# Variants of a minibinder against a DUF211 domain-containing protein

The target is a DUF211 domain-containing protein from Thermoprotei.

Target sequence: MAIRRLVLDVLKPIRGTSIVDLAERISKLDGVEGVNISVTDMDVETMGLMIIIEGTSLNFDDIRKMLEEEGCAIHSIDEVVSGNRIIEGKIKDDL

Starting binder sequence: SLRAKAEAMARAFVENHGNLEMFAREYKPEFRRIAAESPDRLKDYFRIFKDAVQAALDRGELPLTEQEMLALLERLFQLLYAN

Structure prediction before any mutation:
Amino acid sequence: MAIRRLVLDVLKPIRGTSIVDLAERISKLDGVEGVNISVTDMDVETMGLMIIIEGTSLNFDDIRKMLEEEGCAIHSIDEVVSGNRIIEGKIKDDL
Amino acid sequence: SLRAKAEAMARAFVENHGNLEMFAREYKPEFRRIAAESPDRLKDYFRIFKDAVQAALDRGELPLTEQEMLALLERLFQLLYAN
Repeated sequence: MAIRRLVLDVLKPIRGTSIVDLAERISKLDGVEGVNISVTDMDVETMGLMIIIEGTSLNFDDIRKMLEEEGCAIHSIDEVVSGNRIIEGKIKDDL
Repeated sequence: SLRAKAEAMARAFVENHGNLEMFAREYKPEFRRIAAESPDRLKDYFRIFKDAVQAALDRGELPLTEQEMLALLERLFQLLYAN
């Protein structure tokens, strides 16, 4: 069984790595096939991000450590999808 | 007033977003003075500025998507914070 999808609520400092660079760094991690980062909130010091990560075998500890090294904090894990291969079901937040 | 300053910065941003480094250099002294007063005043300054830029985007005065605007604001404030 492998983690195939993570949806993370993340706080990123403004004075840190750019959103573009962050997306590139996540996408280069082993097992990651795609990353989507959306800004959910912004104030003068921080941005709230929704980070969607999909892949064949995601390592949460590696993702968490990389985010923490960039000064980010994971506020919550909103979705986790684990599966052997093709899995049914749509994990989308349309709201 | 704080509102007047933030709204003036927003109008200037709409006209000058093509050169963020030059824009940030012009507004850094004002940004630093407000930050030295209090975190709450800096938050209010940012909120008024952002609301005014958003309004310009909504009126079609800023030829950007919302995500492009947010990316520019991130970069702008990184430059404002830089020494």

All structures and outcomes reflect how a structure prediction model sees the interface, and none is a laboratory measurement.

## 1. Positions 23, 72 and 73

The first design carries valine in place of Phe23 in binder helix 2, with alanine in place of Leu72 and methionine in place of Leu73 in helix 4. It ranks far higher than the starting binder and becomes the reference, the design on which further mutations are made and judged.

Positions 23 and 72 have no persistent target contact before or after, and Met73 rests against target Met42 as the leucine does. Binder Glu74 gains contact with target Ser18 and a hydrogen bond to the backbone of target Ile19. Helix 4 may be seated differently, but no single mutation can be credited.

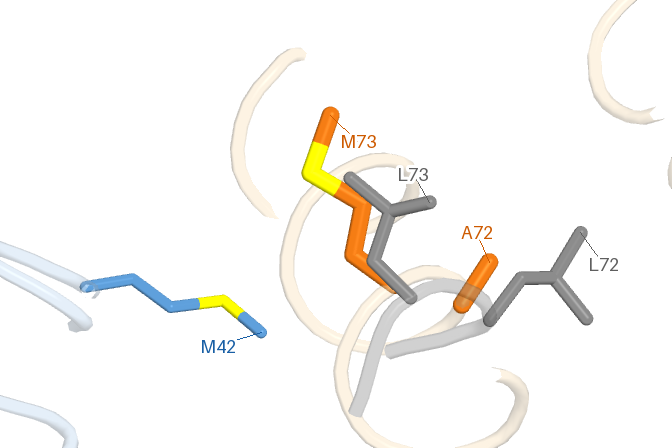
Methionine in place of Leu73 and alanine in place of Leu72, with target Met42; old side chains are gray, new ones orange and target residues blue. Here and below, any dashes link polar atoms that lie close in one sampled model; the text follows the consensus of the predictions, so the two can differ.

## 2. Positions 46, 74 and 81

This design has glutamine in place of Phe46 in helix 3, plus arginine in place of Glu74 and leucine in place of Tyr81 in helix 4. The predicted effect is strongly negative, and the reference stands.

In the reference, Phe46 covers target Met42, Asp43 and Val44, Glu74 forms a salt bridge with target Lys12, and Tyr81 lies against target Ile14 and Arg15. The variant cannot be placed reliably, so repulsion from Lys12 and lost aromatic packing are only possible causes.

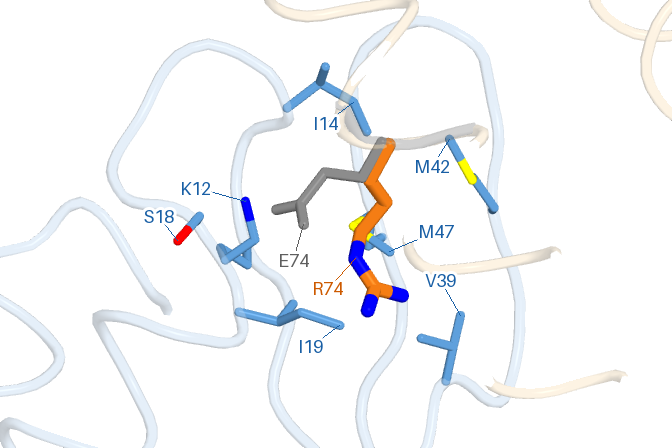
Arginine in place of Glu74, laid onto the reference pose, with target residues including Lys12, Ile19 and Met47.

## 3. Position 78

Leucine in place of Gln78, in helix 4, is predicted to impair binding severely and is not kept.

The glutamine touches target Ile14 and hydrogen-bonds to the target backbone at Ile14 and Gly16. Leucine has no polar group for these bonds and meets target Ser18 instead. Binder Gln67 also loses its hydrogen bond to target Val39. New contacts elsewhere, including a salt bridge from binder Lys50 to target Asp41, apparently fail to compensate.

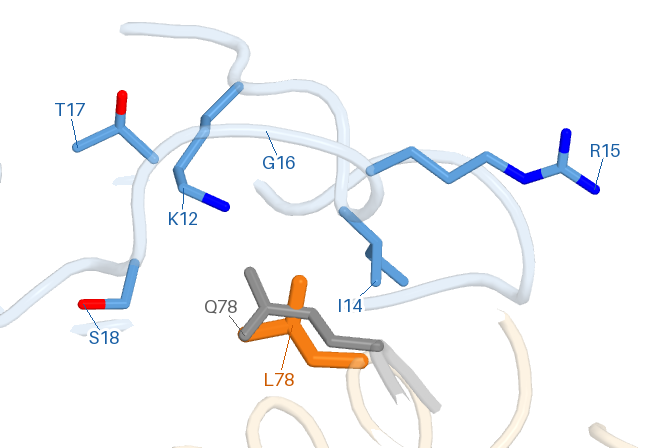
Leucine in place of Gln78, with target residues including Ile14, Gly16 and Ser18.

## 4. Position 67

With tyrosine in place of Gln67, in helix 4, the design ranks far lower than the reference and is set aside.

Gln67 hydrogen-bonds to the backbone of Val39 in a target strand. A bulky, rigid ring probably cannot reproduce the geometry of the flexible amide, although the prediction gives no dependable binding arrangement in which to check this.

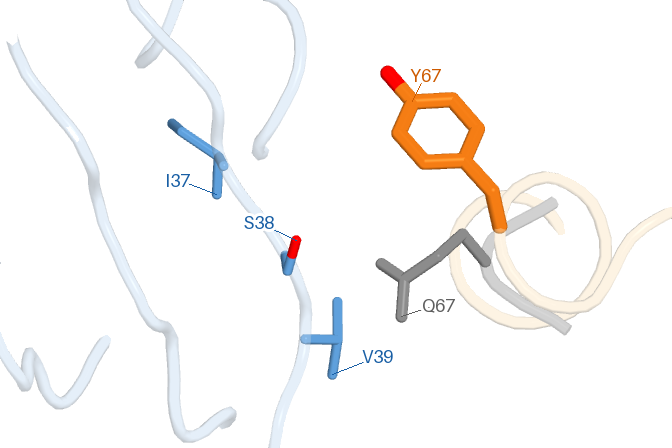
Tyrosine in place of Gln67, laid onto the reference pose beside target Ile37, Ser38 and Val39.

## 5. Positions 50 and 81

Tyrosine in place of Lys50, in helix 3, accompanies proline in place of Tyr81. The pair has a large negative predicted effect, and neither mutation is retained.

Tyr50 rests on target Met42, which the lysine only grazes. Pro81 makes a backbone hydrogen bond to target Arg15 but lacks the tyrosine's packing against target Ile14 and Arg15 and its hydrogen bond to the backbone of target Val44. Proline may also distort the end of helix 4, though the two mutations cannot be separated.

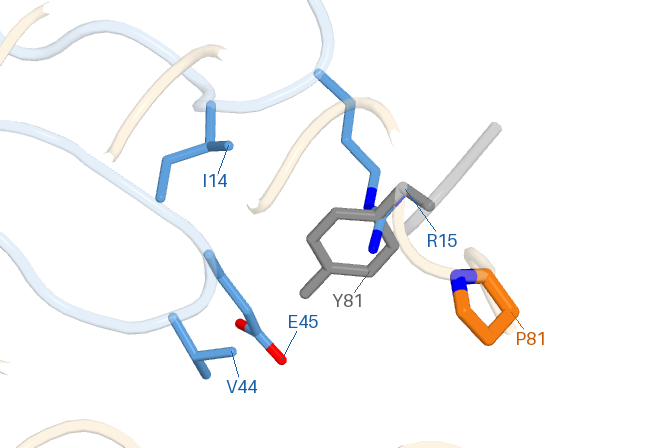
Proline in place of Tyr81, with target Ile14, Arg15, Val44 and Glu45.

## 6. Positions 43 and 81

Arginine in place of Lys43, in binder helix 3, is combined with arginine in place of Tyr81. The design ranks far lower, leaving the reference unchanged.

Lys43 only brushes target Val44, and its replacement preserves the charge. The mutation at 81 seems the likelier cause, since it removes an aromatic ring and puts a positive charge near target Arg15. The modelled complex is too uncertain to confirm this.

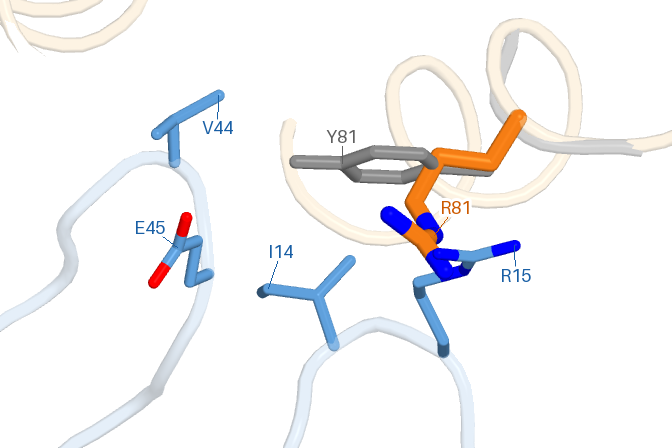
Arginine in place of Tyr81, laid onto the reference pose with target Ile14, Arg15, Val44 and Glu45.

## 7. Position 42

Tyrosine in place of Leu42, in binder helix 3, is predicted to impair binding greatly, so the leucine stays.

Leu42 makes a nonpolar contact with Val44 in a target loop. The larger ring and its hydroxyl may not fit this space, but the variant has no reliable placement and its contacts cannot explain the result.

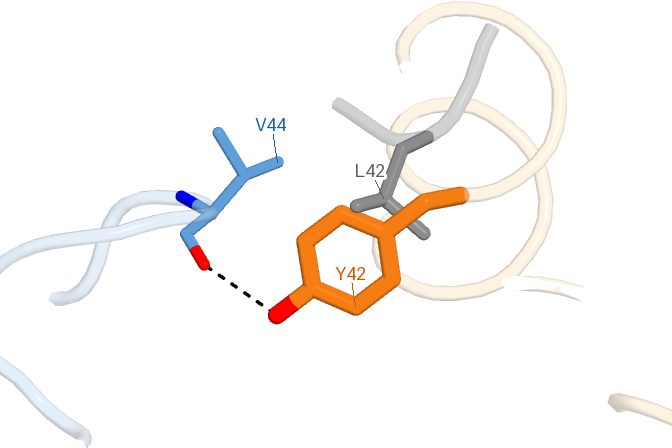
Tyrosine in place of binder Leu42, next to target Val44.

## 8. Position 77

Leucine in place of Phe77, in helix 4, is predicted to improve binding, and this design becomes the reference.

Leu77 keeps the phenylalanine's contact with target Val44 and also reaches target Ile14, spanning two target loops. Binder Phe31 now meets Val44 as well, while binder Gln78 gives up its packing against Ile14. The smaller, branched side chain plausibly lets these nonpolar groups fit together more closely.

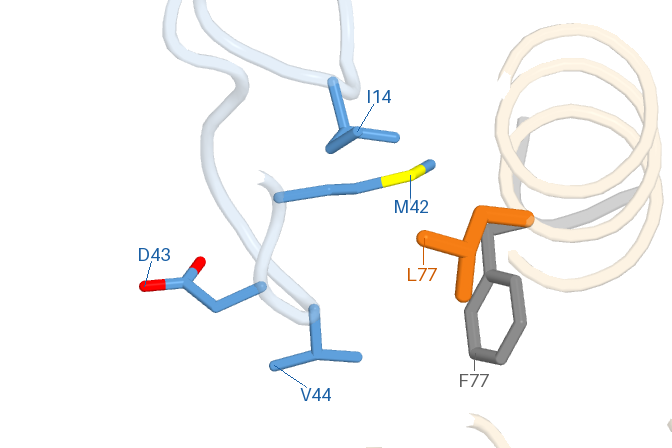
Leucine in place of Phe77, with target Ile14, Met42, Asp43 and Val44.

## 9. Positions 67, 74 and 81

Helix 4 receives threonine in place of Gln67, phenylalanine in place of Glu74 and methionine in place of Tyr81. The predicted effect is strongly negative, and all are discarded.

Thr67 loses the glutamine's hold on target Ser38 and Val39. Phe74 lies against target Ile14, Met42 and Met47 but forfeits the salt bridge to Lys12 and the hydrogen bond to Ile19. Met81 still touches target Ile14 and Arg15, without the hydrogen bond to Val44. Binder Gln78 loses its bonds to the target backbone too. Together, these changes suggest that nonpolar contact cannot replace the polar network.

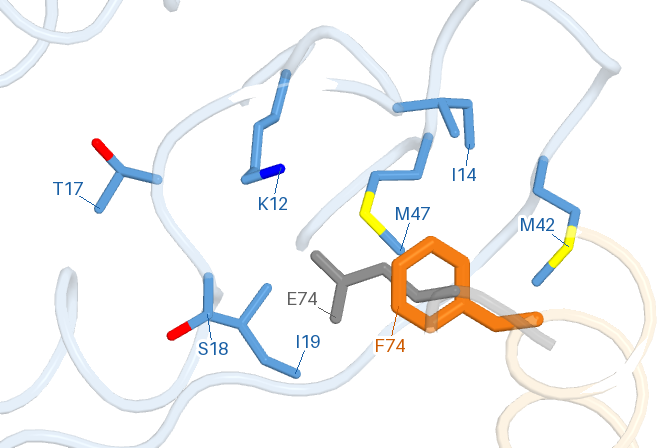
Phenylalanine in place of Glu74, with target residues including Lys12, Ile14, Met42 and Met47.

## 10. Positions 70 and 71

With phenylalanine in place of Leu70 and isoleucine in place of Ala71, both in helix 4, the design ranks higher and is adopted as the reference.

Phe70 contacts target Val39 and Met42, as the leucine does. Ala71 grazes target Ile19, whereas Ile71 has no lasting target contact. Binder Lys50 gains a salt bridge to target Asp41 and a hydrogen bond to the backbone of Met42. The ring may cover the nonpolar patch more fully, but neither mutation is tested alone.

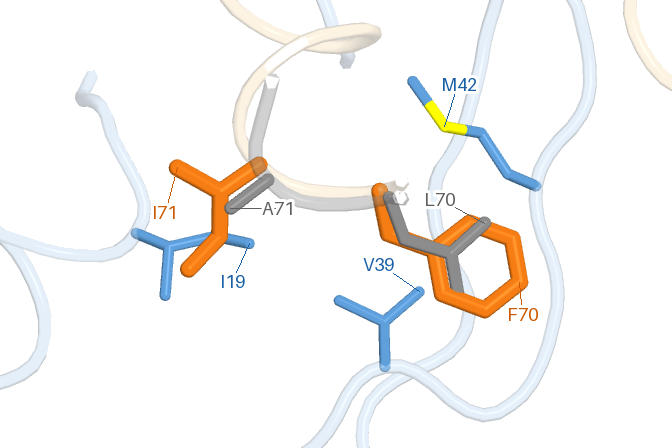
Phenylalanine in place of Leu70 and isoleucine in place of Ala71, with target Ile19, Val39 and Met42.

## 11. Position 74

Threonine in place of Glu74 has a large negative predicted effect, and the reference keeps its glutamate.

Glu74 pairs with target Lys12, hydrogen-bonds to the backbone of Ile19, and lies against Ser18, Ile19 and Met47. Threonine retains only the Met47 contact, probably because it lacks both reach and charge. Binder Gln67 also disengages from target Ser38 and Val39. A new salt bridge between binder Lys43 and target Glu45 does not appear to offset these losses.

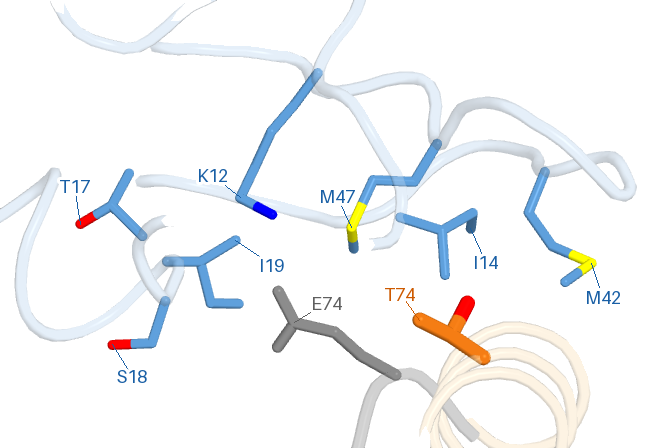
Threonine in place of Glu74, with target residues including Lys12, Ser18, Ile19 and Met47.

## 12. Positions 18, 51 and 70

This design has glutamate in place of Gly18 in a binder loop, glutamate in place of Asp51 in helix 3, and tyrosine in place of Phe70. It ranks about level with the reference, which is retained.

Neither position 18 nor position 51 engages the target steadily in either design, and Tyr70 preserves the ring's contacts with target Val39 and Met42. The salt bridge from binder Lys50 to target Asp41 disappears, suggesting that it is dispensable here.

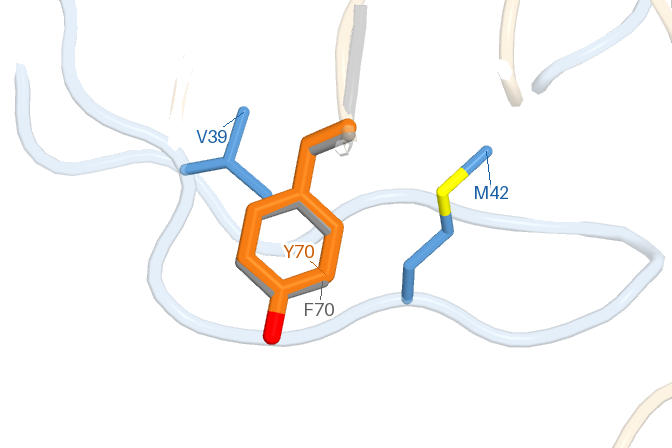
Tyrosine in place of Phe70, with target Val39 and Met42.

## 13. Position 73

Valine in place of Met73 is predicted to leave binding essentially unchanged, and methionine is carried forward.

Both side chains touch target Met42, so the position seems to accept nonpolar residues of different lengths. This cautions against attributing the gain in design 1 to methionine in particular.

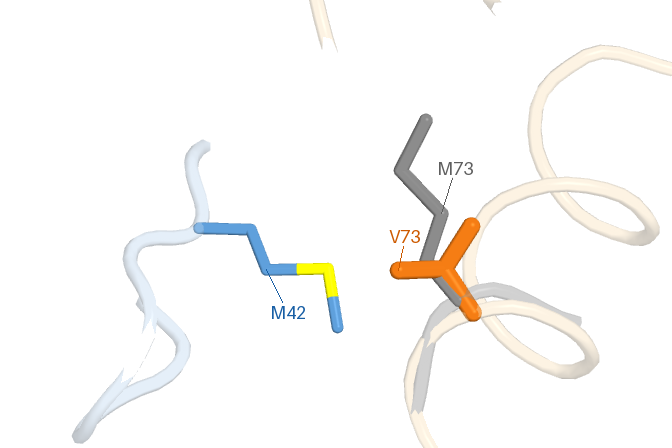
Valine in place of Met73, beside target Met42.

## 14. Position 74

With glutamine in place of Glu74, the design ranks far lower and is not adopted.

Gln74 stays against target Met47, touches Ile14 and hydrogen-bonds to its backbone, but the links to target Lys12, Ser18 and Ile19 are gone. Binder Gln78 loses its bond to target Gly16, and binder Tyr81 its contact with Ile14. Because glutamine nearly matches glutamate in size, the negative charge is the likely requirement, consistent with the designs carrying threonine, phenylalanine or arginine here.

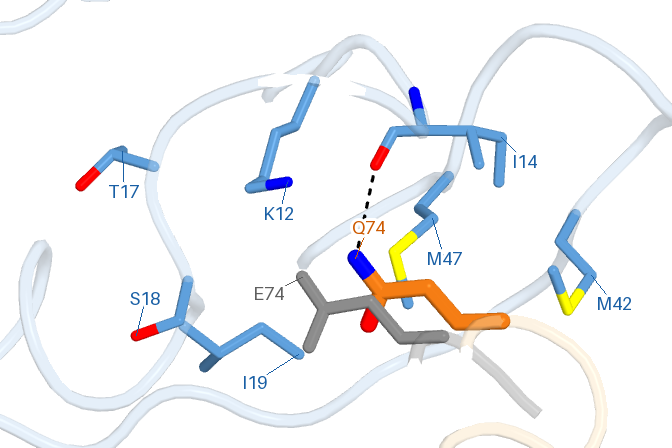
Glutamine in place of Glu74, with target residues including Lys12, Ile14, Ile19 and Met47.

## 15. Position 46

Leucine in place of Phe46 is predicted to impair binding severely, so the reference stands.

The phenylalanine extends across target Met42, Asp43 and Val44, whereas leucine reaches only Val44. Binder Phe31 loses contact with Val44, and binder Lys50 trades its polar bonds to target Asp41 and Met42 for simple packing against Met42. The broad ring probably steadies this stretch of the target for its neighbors.

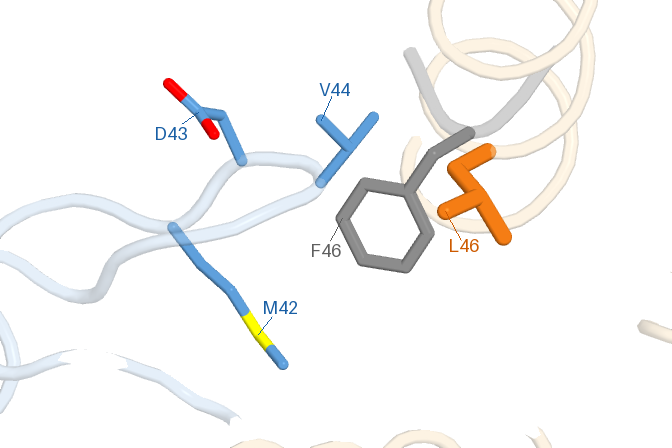
Leucine in place of Phe46, with target Met42, Asp43 and Val44.

## 16. Position 70

Tyrosine in place of Phe70, now on its own, has a roughly neutral predicted effect, and the phenylalanine remains.

Either ring sits against target Val39 and Met42, so the hydroxyl appears tolerated without adding anything. The salt bridge from binder Lys50 survives, which suggests that its loss in design 12 is not due to tyrosine alone.

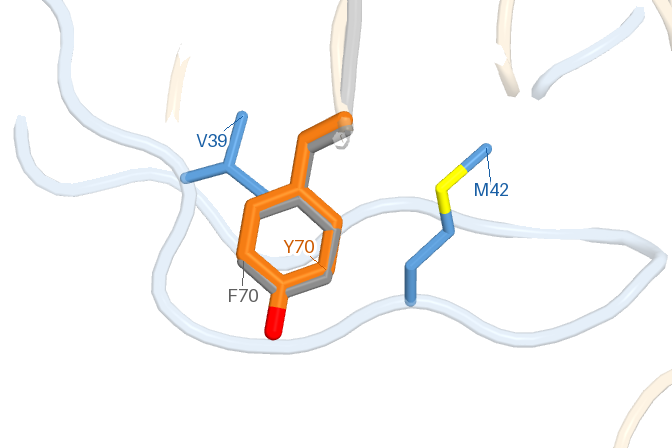
Tyrosine in place of Phe70, beside target Val39 and Met42.

## 17. Positions 50 and 78

Tyrosine in place of Lys50 is paired with glutamate in place of Gln78. The design ranks lower, and neither mutation is kept.

Tyr50 makes no consistent target contact, giving up the lysine's bonds to target Asp41 and Met42. Glu78 only skims target Ile14 and Ser18, and the hydrogen bonds to the backbone of Ile14 and Gly16 are lost. Like leucine in design 3, a charged glutamate side chain cannot donate a hydrogen bond, which may matter, although either mutation could contribute.

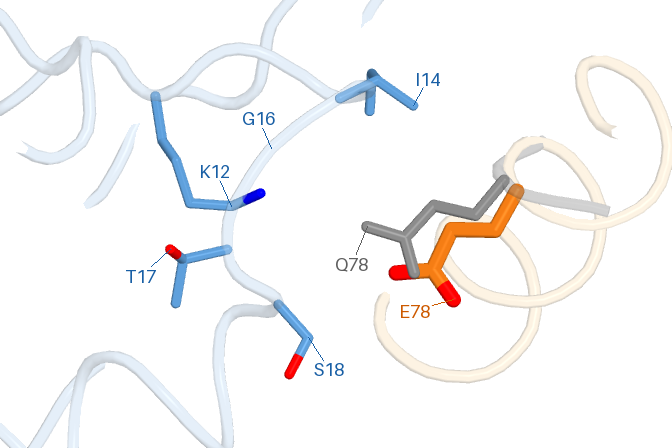
Glutamate in place of Gln78, with target residues including Ile14, Gly16 and Ser18.

## The highest-ranked design

Design 10 is the best overall and ranks far higher than the starting binder, with a confidently predicted interface. Its accumulated mutations give Val23, Phe70, Ile71, Ala72, Met73 and Leu77.

Final binder sequence: SLRAKAEAMARAFVENHGNLEMVAREYKPEFRRIAAESPDRLKDYFRIFKDAVQAALDRGELPLTEQEMFIAMERLLQLLYAN

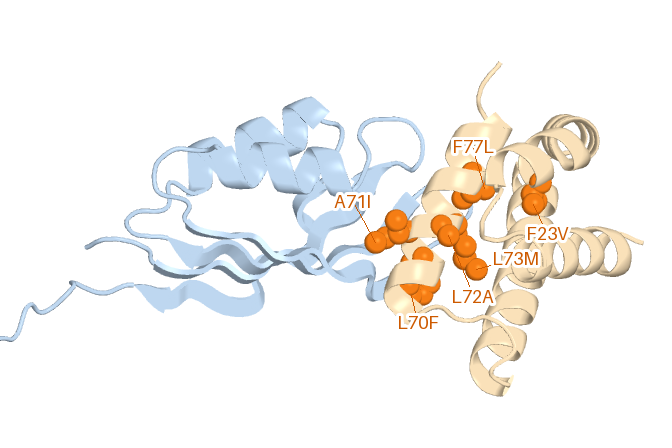
The whole final complex, with the target pale blue, the binder pale orange and side chains that differ from the start as orange spheres.

## What the target wants from a binder

The predictions favor specific polar side chains along binder helix 4. Position 74 calls for glutamate, which pairs with target Lys12 and bonds to the backbone of Ile19. Glutamines suit position 67, facing the target backbone at Val39, and position 78, facing it at Ile14 and Gly16. Tyrosine at 81 links target Ile14 and Arg15 with Val44. Every design that replaces it ranks far lower, although each also carries other mutations.

Around target Met42 and Val44, the predictions favor nonpolar side chains of matched size: phenylalanine at binder position 46 and leucine at 42 and 77. There is more latitude at 70, where phenylalanine and tyrosine rank alike, and at 73, where methionine and valine do. Binder Lys50 can pair with target Asp41, but that salt bridge appears optional.

The changes to avoid, on these predictions, are removing the negative charge at binder position 74, exchanging the amides at 67 or 78 for largely nonpolar groups, shrinking the side chain at 46 and introducing tyrosine at 42.